Scientist: What is the target, and where is the site?

Colleague: It is a nuclear transport factor 2 family protein from Actinomycetes. The site spans several strands, a helix and its adjoining loop, and the C-terminal tail. All structures and binding effects here are predictions, so experiments might disagree.

Scientist: The target sequence is: MTAPSTGNTASTGYTPSPTDVAGVLAWFENFDALAVAKDVEAMADQAMFPLNEVSDGKAESYDRARYIAQMTSELGGSEQVDMVSVRTPTFLNENLVFVVTDATITVGDSSQQVRYGDLLVKCAGDWKFQTMVQGGWTDF

Our starting antibody Fv is: VH: QVQLQQSGAELARPGASVKLSCKASGYSFRFLQIQWLKQRPGQGLEWIGAIDFKFGITKFTQKFKDKATLTADKSSTTAYMQLSSLASEDSAVYYCARMQVFFPELEYWGQGTTLTVSS VL: QAVVTQESALTTSPGETVTLTCRSSTGAVTTSNKANWVQEKPDHLFTGLIGGTSKRAPGVPARFSGSLIGDKAALIITGAQTEDEAIYFCALKYDNVSVFGGGTKLTVL

Modelled complex:
Amino acid sequence: MTAPSTGNTASTGYTPSPTDVAGVLAWFENFDALAVAKDVEAMADQAMFPLNEVSDGKAESYDRARYIAQMTSELGGSEQVDMVSVRTPTFLNENLVFVVTDATITVGDSSQQVRYGDLLVKCAGDWKFQTMVQGGWTDF
Amino acid sequence: QVQLQQSGAELARPGASVKLSCKASGYSFRFLQIQWLKQRPGQGLEWIGAIDFKFGITKFTQKFKDKATLTADKSSTTAYMQLSSLASEDSAVYYCARMQVFFPELEYWGQGTTLTVSS
Amino acid sequence: QAVVTQESALTTSPGETVTLTCRSSTGAVTTSNKANWVQEKPDHLFTGLIGGTSKRAPGVPARFSGSLIGDKAALIITGAQTEDEAIYFCALKYDNVSVFGGGTKLTVL
Repeated sequence: MTAPSTGNTASTGYTPSPTDVAGVLAWFENFDALAVAKDVEAMADQAMFPLNEVSDGKAESYDRARYIAQMTSELGGSEQVDMVSVRTPTFLNENLVFVVTDATITVGDSSQQVRYGDLLVKCAGDWKFQTMVQGGWTDF
Repeated sequence: QVQLQQSGAELARPGASVKLSCKASGYSFRFLQIQWLKQRPGQGLEWIGAIDFKFGITKFTQKFKDKATLTADKSSTTAYMQLSSLASEDSAVYYCARMQVFFPELEYWGQGTTLTVSS
Repeated sequence: QAVVTQESALTTSPGETVTLTCRSSTGAVTTSNKANWVQEKPDHLFTGLIGGTSKRAPGVPARFSGSLIGDKAALIITGAQTEDEAIYFCALKYDNVSVFGGGTKLTVL
């Protein structure tokens, strides 16, 4: 008997295998390691370009050069930043997965919890970022 | 070392507009926020508002909502404040500060920009 | 808009403990007001000392601490030094808007 699925897959939808889910989570483990290493070139290799960023009332597209420049700036501070993430994949089909990330970001003794999403697309057997969905983190 | 470099002194006429800049030299953290403050001679600090670089979201003290416009350029890590309809009470030193509400450990201040509004 | 009130001036001596306070016109100060303390020295040299009520900024000497005392936020300088002579500003947050007090001139004699 099949395990219970989420409501989104109950009638006609795609139900991912445990291997499909594990593959997406492993992809994020690799991406996180690249970010910790600040290997922005290798991080860019994990994206499909044009890469979209969607936020609160705003959308932008990036080519590879812009992504590298922005990630270099965003990761380039001297501060020790630790990020612990929990990911929940929702497959739209075998080639499209939307992943919600719940993360705790720690700088020194201070921390914040954030939530964001990513659309991954399968390209020639490999997952790539295509759309980042980030917003609502602002607290002044 | 992280520093905030502000644009140079400005002289303006009443009714004009001016655009001040604040560049984060070196590096910035993904959640960079720039806050703007005003200090008139012999007076304390007034908080004008803040901008989030990542999303461009802004917040203002009510007094400055129609006076100030905040923008940010992520590629150059530069924040801008435009002050409109200038009057003599706008003559002040304006500061930007890099402040993270959740990470007060990241606070840095710019050197200030003097604005003089005179006829 | 809320009004944030600080002592206009305080005098202390080297080695003494001095407490600067920060009062809100809206009621008791709580951790949700995320009190922020900033030092101004001559030539407009601003240094962040304390954020989020009690979190010391990197490089700030341990003699500086922040807390809530009664209905107010407080900056406590334990063992004041002559270089601590400065103006100290408090800011309190209300719905993502910061409101600064008038500043306290601390004299160390």

Numbering is sequential along each chain. HC and LC mark the binder's heavy and light chains; unmarked residues are the target's.

HC Phe31 touches Ile105 and Trp137, and LC Asn96 hydrogen-bonds to Phe140's backbone. If HC Phe31Tyr and LC Asn96Asp were the only changes, would binding stay the same?

Colleague: No, it is predicted to decrease. The tyrosine keeps both contacts, but the aspartate loses the bond and sits near Asp139, suggesting charge repulsion. The start remains our template, the best design so far.

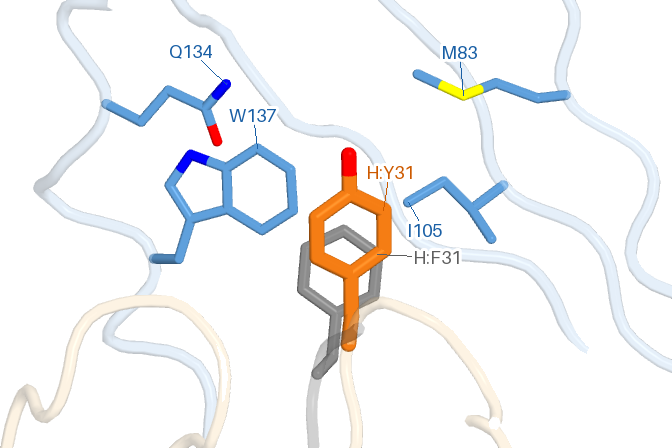
HC Phe31Tyr, old side chain gray and new orange, with target residues including Ile105 and Trp137 in blue. In every panel, a dashed line is a polar contact in that particular model; the text follows the consensus of the predictions, so the two can differ.

Scientist: HC Gln100 has no steady contact, HC Val101 touches Asp139, and HC Phe102 touches Gln112. Does the candidate with HC Gln100Leu, Val101Thr and Phe102Tyr bind less well?

Colleague: No, it is predicted to bind better and becomes the template. Leucine reaches Val107, and threonine meets Gly136 and Trp137. Tyrosine lies against Ile105 and Val114, hydrogen-bonding to Gln112, Gln134 and Gly135. Added nonpolar packing and the tyrosine's hydroxyl may both help.

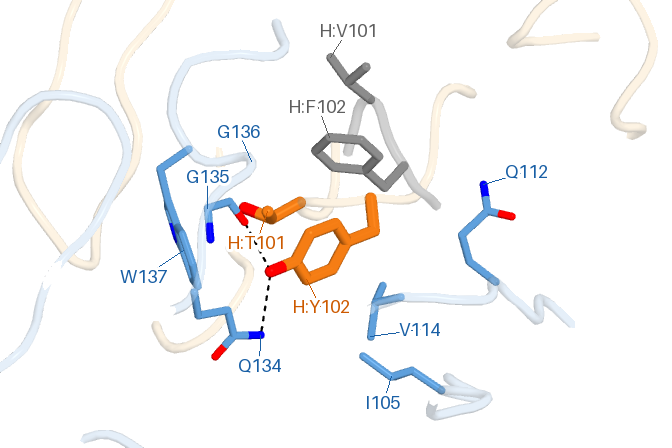
HC Phe102Tyr and Val101Thr with Ile105, Gln134, Gly135 and Trp137.

Scientist: HC Phe29 touches Ser73 and Glu74, and HC Gln33 touches Phe140. If we swap in HC Phe29Leu, Gln33Leu and Tyr102Leu, does the hold differ?

Colleague: Yes, the modelled hold loosens. HC Leu33 keeps Phe140, but HC Leu29 loses Glu74, and HC Leu102 retains only its backbone bond to Gln112. The missing rings probably matter.

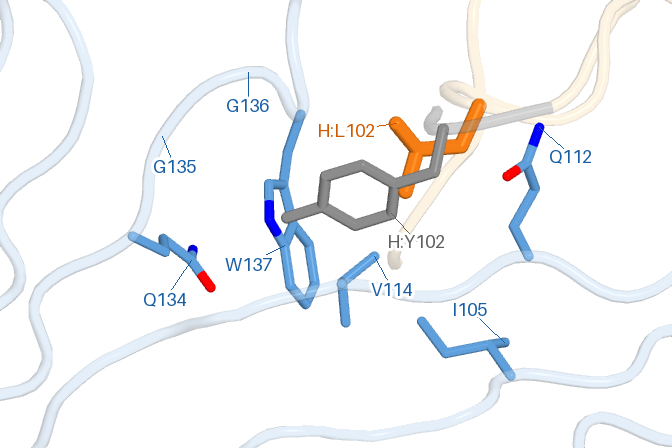
HC Tyr102Leu with Ile105, Gln112 and Gln134.

Scientist: HC Gly26's backbone bonds to Ser78, and HC Asp52 touches Trp137. How do you rate HC Gly26Lys with Asp52Ala?

Colleague: Beneficial, by prediction, so both carry forward. The lysine only grazes Ser78 and Glu79, while the alanine meets Phe140. A more positive binder may suit this acidic site.

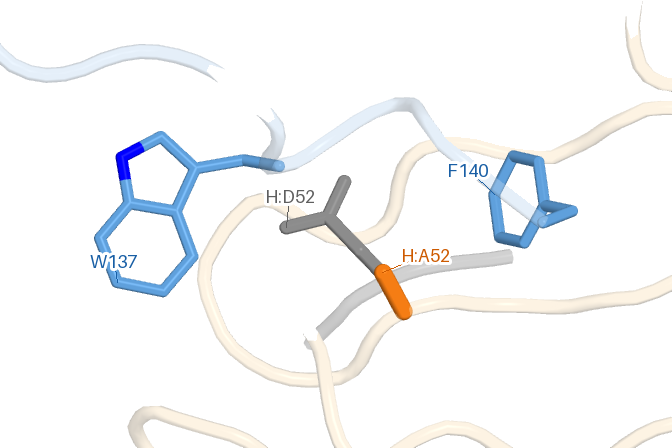
HC Asp52Ala with Trp137 and Phe140.

Scientist: HC Phe55 touches Lys58 and Trp137, and HC Lys59 touches Phe140. Estimate the effect of HC Phe55Gln with Lys59Tyr.

Colleague: They likely impair binding greatly. The modelled pose shifts, with glutamine against Ser55 and Thr138 and tyrosine just brushing Thr138. Lost packing against the tail's aromatic rings may explain it.

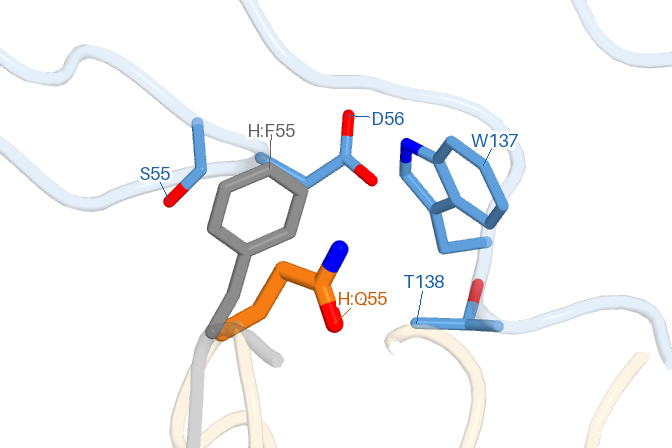
HC Phe55Gln with Ser55, Trp137 and Thr138.

Scientist: HC Phe103 covers Ile105, Val107 and Ser110 through Gln112, while LC Asn96 bonds to the Thr138 and Phe140 backbones. With HC Phe103Val and LC Asn96Ser, would binding stay the same?

Colleague: No, predicted binding falls sharply. Valine reaches only Ser110, and serine keeps only the Thr138 bond. Both seem too short.

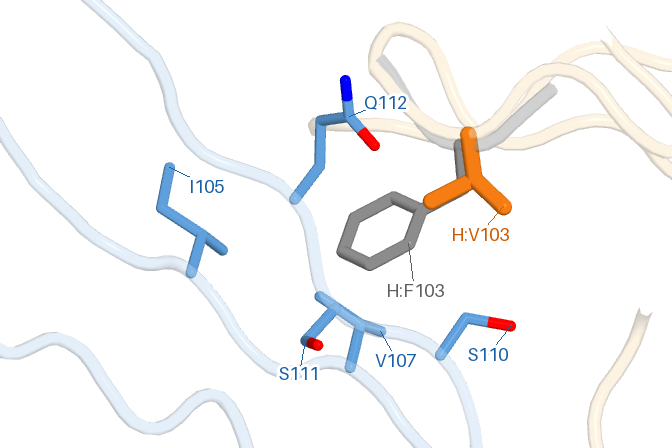
HC Phe103Val with Ile105, Val107 and Ser110.

Scientist: LC Pro58 touches Asp109 and Ser110. Does LC Pro58Val, with HC Phe103Leu replacing that same ring, bind less well?

Colleague: Yes, far less well in the prediction. Valine preserves the proline's contacts, but leucine touches only Val107, which points toward the lost ring.

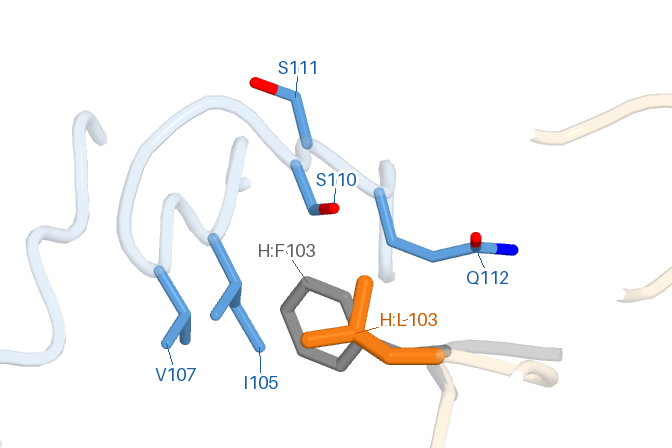
HC Phe103Leu with Ile105, Val107 and Gln112.

Scientist: HC Phe29 touches Ser73, HC Leu100 touches Val107, and HC Tyr102 has its hydrogen-bond network. Do HC Phe29Trp, Leu100Ile and Tyr102Val alter the hold?

Colleague: Yes, the computed hold is much weaker. Tryptophan gains helix contacts, but isoleucine scarcely reaches Val107 and valine loses the hydrogen bonds, probably outweighing that gain.

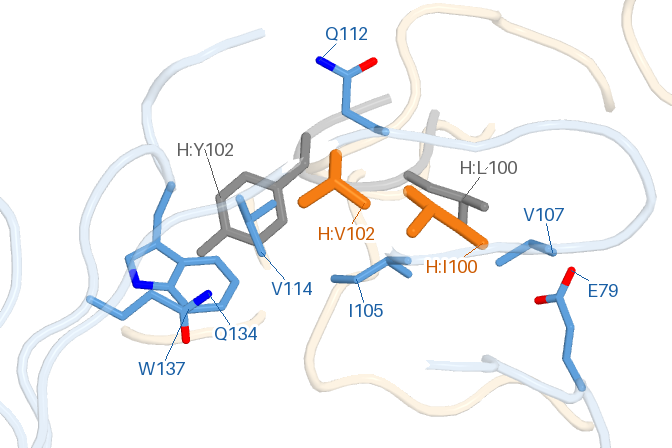
HC Tyr102Val and Leu100Ile with Ile105, Val107 and Gln134.

Scientist: HC Arg30 touches Trp137 and forms a salt bridge with Glu74, HC Ile51 grazes Phe140, and HC Leu106 lacks a steady partner. Rate HC Arg30Lys, Ile51Val and Leu106Ile.

Colleague: Neutral, by prediction, so the template stays. Lysine keeps the packing without the bridge, valine still grazes Phe140, and isoleucine reaches Val107 and Ser110. Gains and losses may cancel.

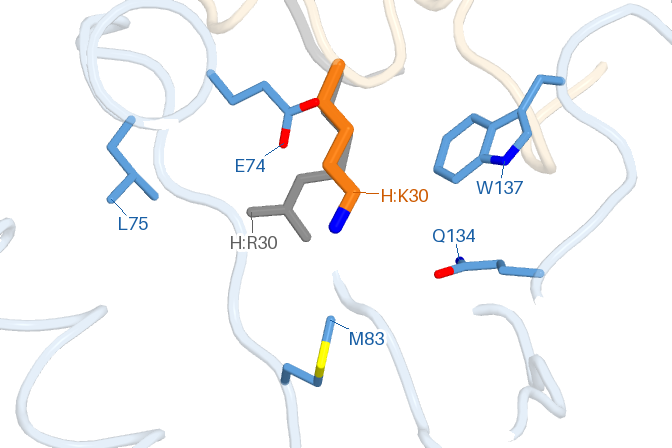
HC Arg30Lys with Glu74 and Trp137.

Scientist: HC Ala50 rests against Phe140, and HC Leu100 against Val107. What is your estimate for HC Ala50Lys with Leu100Gly?

Colleague: Severely impaired binding is expected. No reliable pose emerges, so contacts cannot explain it, though lysine might crowd Phe140 and glycine might loosen the loop.

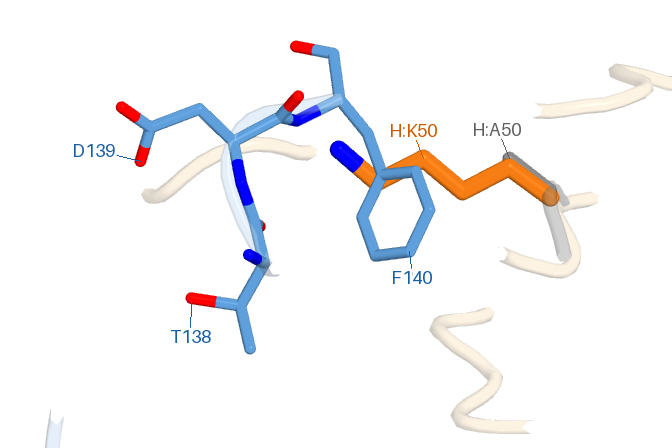
HC Ala50Lys overlaid on the template's pose, with Asp139 and Phe140.

Scientist: HC Lys26 grazes Ser78 and Glu79, HC Phe31 touches Val81, Ile105 and Trp137, and HC Ala52 touches Phe140. Would binding be unchanged with HC Lys26Ile, Phe31Val and Ala52Pro?

Colleague: No, predicted binding drops steeply. Isoleucine skims Gly77, valine hardly reaches Ile105 or Trp137, and proline meets Trp137 and Thr138. Poorer packing, including around Phe140, is a plausible cause.

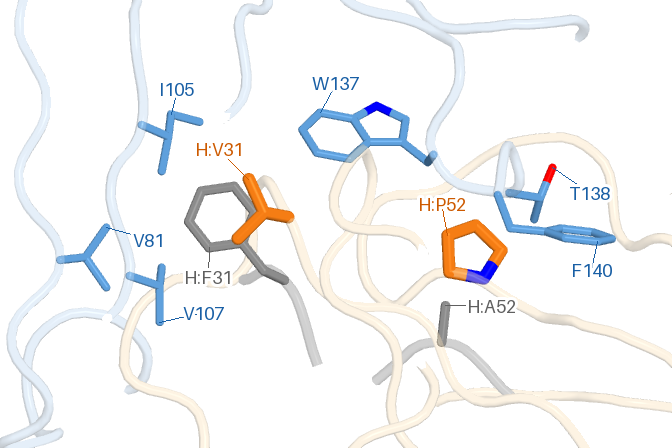
HC Phe31Val and Ala52Pro with Ile105, Trp137 and Phe140.

Scientist: HC Ile57 touches Lys58, Thr138 and Phe140, HC Thr58 grazes Phe140, and HC Phe103 covers its strand patch. Does the HC Ile57Pro, Thr58Ile and Phe103Tyr candidate bind less well?

Colleague: Yes, much less well, as modelled. The pose shifts, leaving proline brushing Asp56, tyrosine brushing Ser110 and isoleucine without steady contact. Proline may distort the backbone, or the hydroxyl may fit poorly.

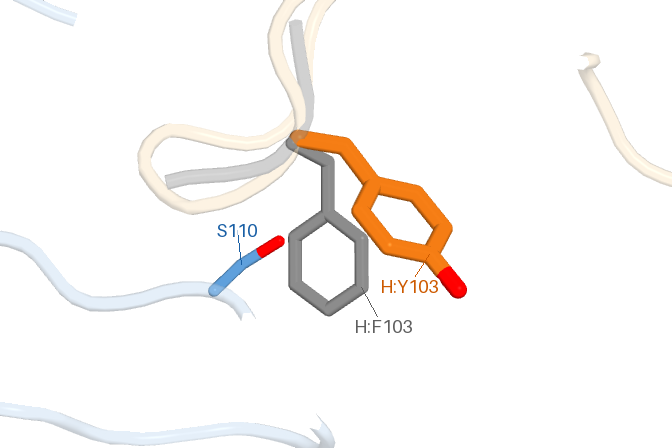
HC Phe103Tyr with Ser110.

Scientist: HC Lys54 forms salt bridges with Glu53 and Glu74. If we swap in HC Lys54Asn, plus HC Phe103Ser and LC Pro58Tyr at the Ser110 patch, does the hold differ?

Colleague: Yes, it is predicted to weaken greatly. Asparagine hydrogen-bonds to Glu53, serine to Gln112 and tyrosine to Asp109, apparently poor substitutes for the bridges and ring.

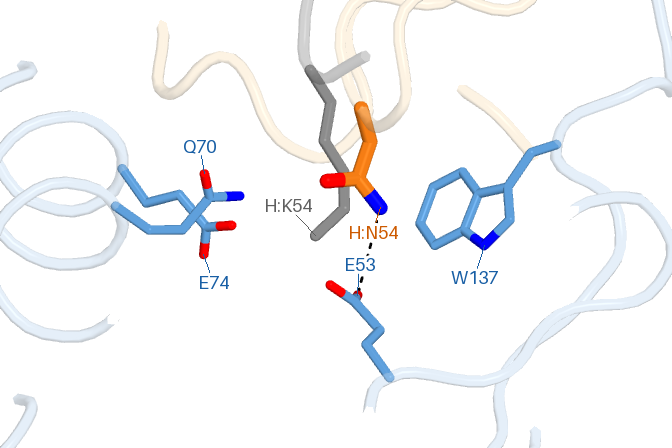
HC Lys54Asn with Glu53 and Glu74.

Scientist: HC Arg30 still pairs with Glu74, HC Ile57 touches Lys58 and the tail, and HC Leu106 lacks a partner. Rate HC Arg30Lys, Ile57Gln and Leu106Ile.

Colleague: Beneficial, by prediction, giving a new template. Lysine touches Glu74 and Trp137, glutamine Thr138, and isoleucine Val107. The neutral candidate shares two of these changes, so the glutamine, or keeping HC Ile51, may make the difference. The contacts don't clearly show why.

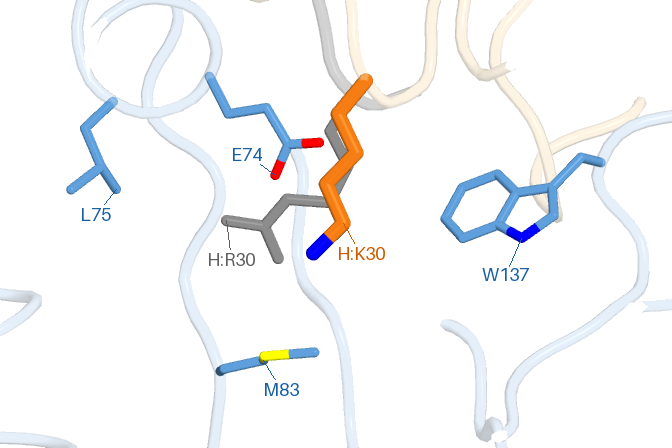
HC Arg30Lys with Glu74, Leu75 and Trp137.

Scientist: HC Ser28 bonds to Glu74's backbone. Estimate HC Ser28Asp, with HC Lys30Ala and Phe103Leu replacing that new lysine and the strand-covering ring.

Colleague: They are expected to impair binding. Aspartate loses the bond and grazes Gly77 and acidic Glu79, alanine loses Trp137, and leucine loses Ile105. Any of these could contribute.

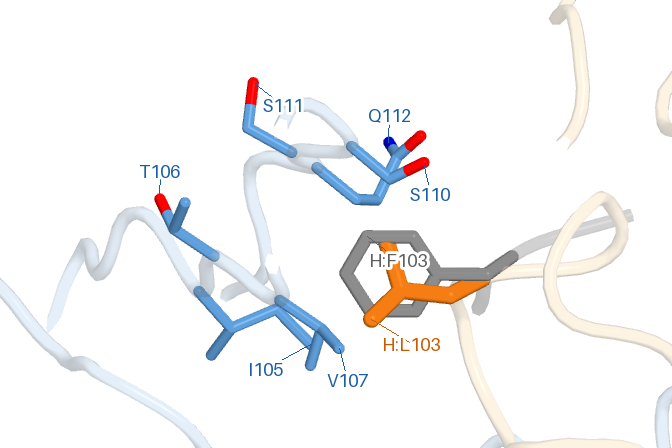
HC Phe103Leu with Ile105, Val107 and Ser110.

Scientist: HC Lys30, Phe31 and Lys54 all touch Trp137. With HC Lys30Gln, Phe31Leu and Lys54Gln, would binding stay the same?

Colleague: No, computed binding decreases greatly. All still touch Trp137, but leucine loses Val81 and Ile105, and HC Gln54 trades both salt bridges for a hydrogen bond to Glu53. Lost charge and packing probably combine.

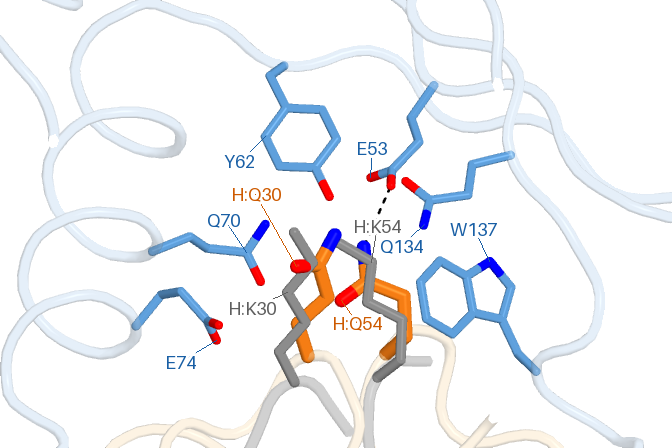
HC Lys54Gln and Lys30Gln with Glu53, Glu74 and Trp137.

Scientist: HC Tyr27 touches Glu79, and HC Lys54 bridges Glu53 and Glu74. Does HC Tyr27Trp with Lys54Arg bind less well?

Colleague: Yes, less well in the prediction. Both keep their partners, so the contacts leave this unexplained.

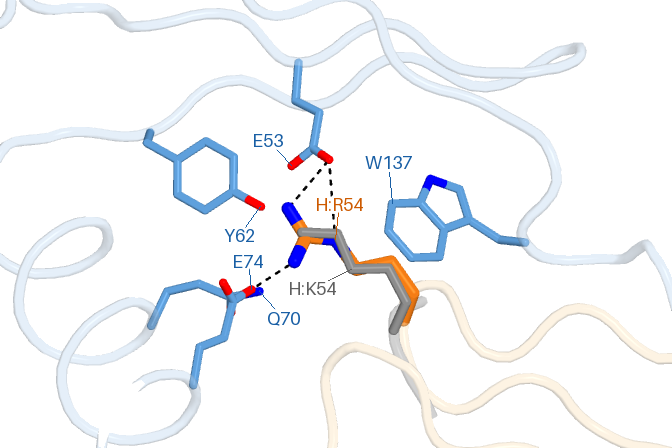
HC Lys54Arg with Glu53, Glu74 and Trp137.

Scientist: Which design is best overall?

Colleague: The one carrying HC Gly26Lys, Arg30Lys, Asp52Ala, Ile57Gln, Gln100Leu, Val101Thr, Phe102Tyr and Leu106Ile. It is predicted to bind far better than the start, with a confidently modelled interface: VH: QVQLQQSGAELARPGASVKLSCKASKYSFKFLQIQWLKQRPGQGLEWIGAIAFKFGQTKFTQKFKDKATLTADKSSTTAYMQLSSLASEDSAVYYCARMLTYFPEIEYWGQGTTLTVSS VL: QAVVTQESALTTSPGETVTLTCRSSTGAVTTSNKANWVQEKPDHLFTGLIGGTSKRAPGVPARFSGSLIGDKAALIITGAQTEDEAIYFCALKYDNVSVFGGGTKLTVL

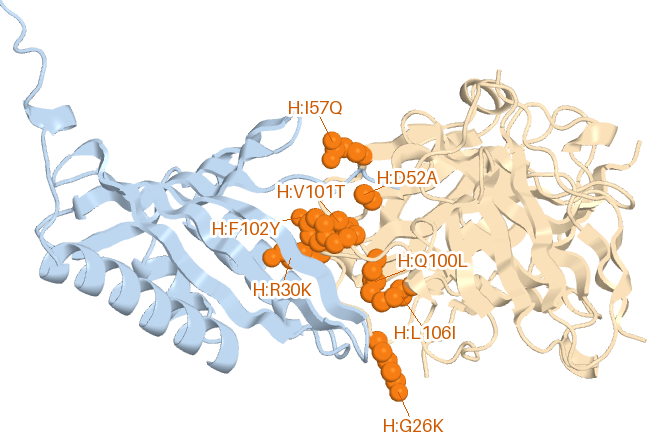
The final complex, target pale blue and binder pale orange, with changed side chains as orange spheres.

Scientist: What does this target want from a binder?

Colleague: The changes come in groups, so single-position preferences are inferences. Around Ile105 and Val107, the predictions favor phenylalanines at HC 31 and 103, leucine at HC 100, and tyrosine at HC 102, which also bonds to Gln134 and Gly135. They favor HC Lys54 between Glu53 and Glu74, HC Phe55 against Trp137, small side chains at HC 50 and 52 beside Phe140, and neutral LC Asn96 bonding to the tail's backbone. They disfavor shrinking those aromatic side chains, replacing HC Phe103 or Lys54 even with close relatives, and placing acidic side chains near Glu79 or Asp139.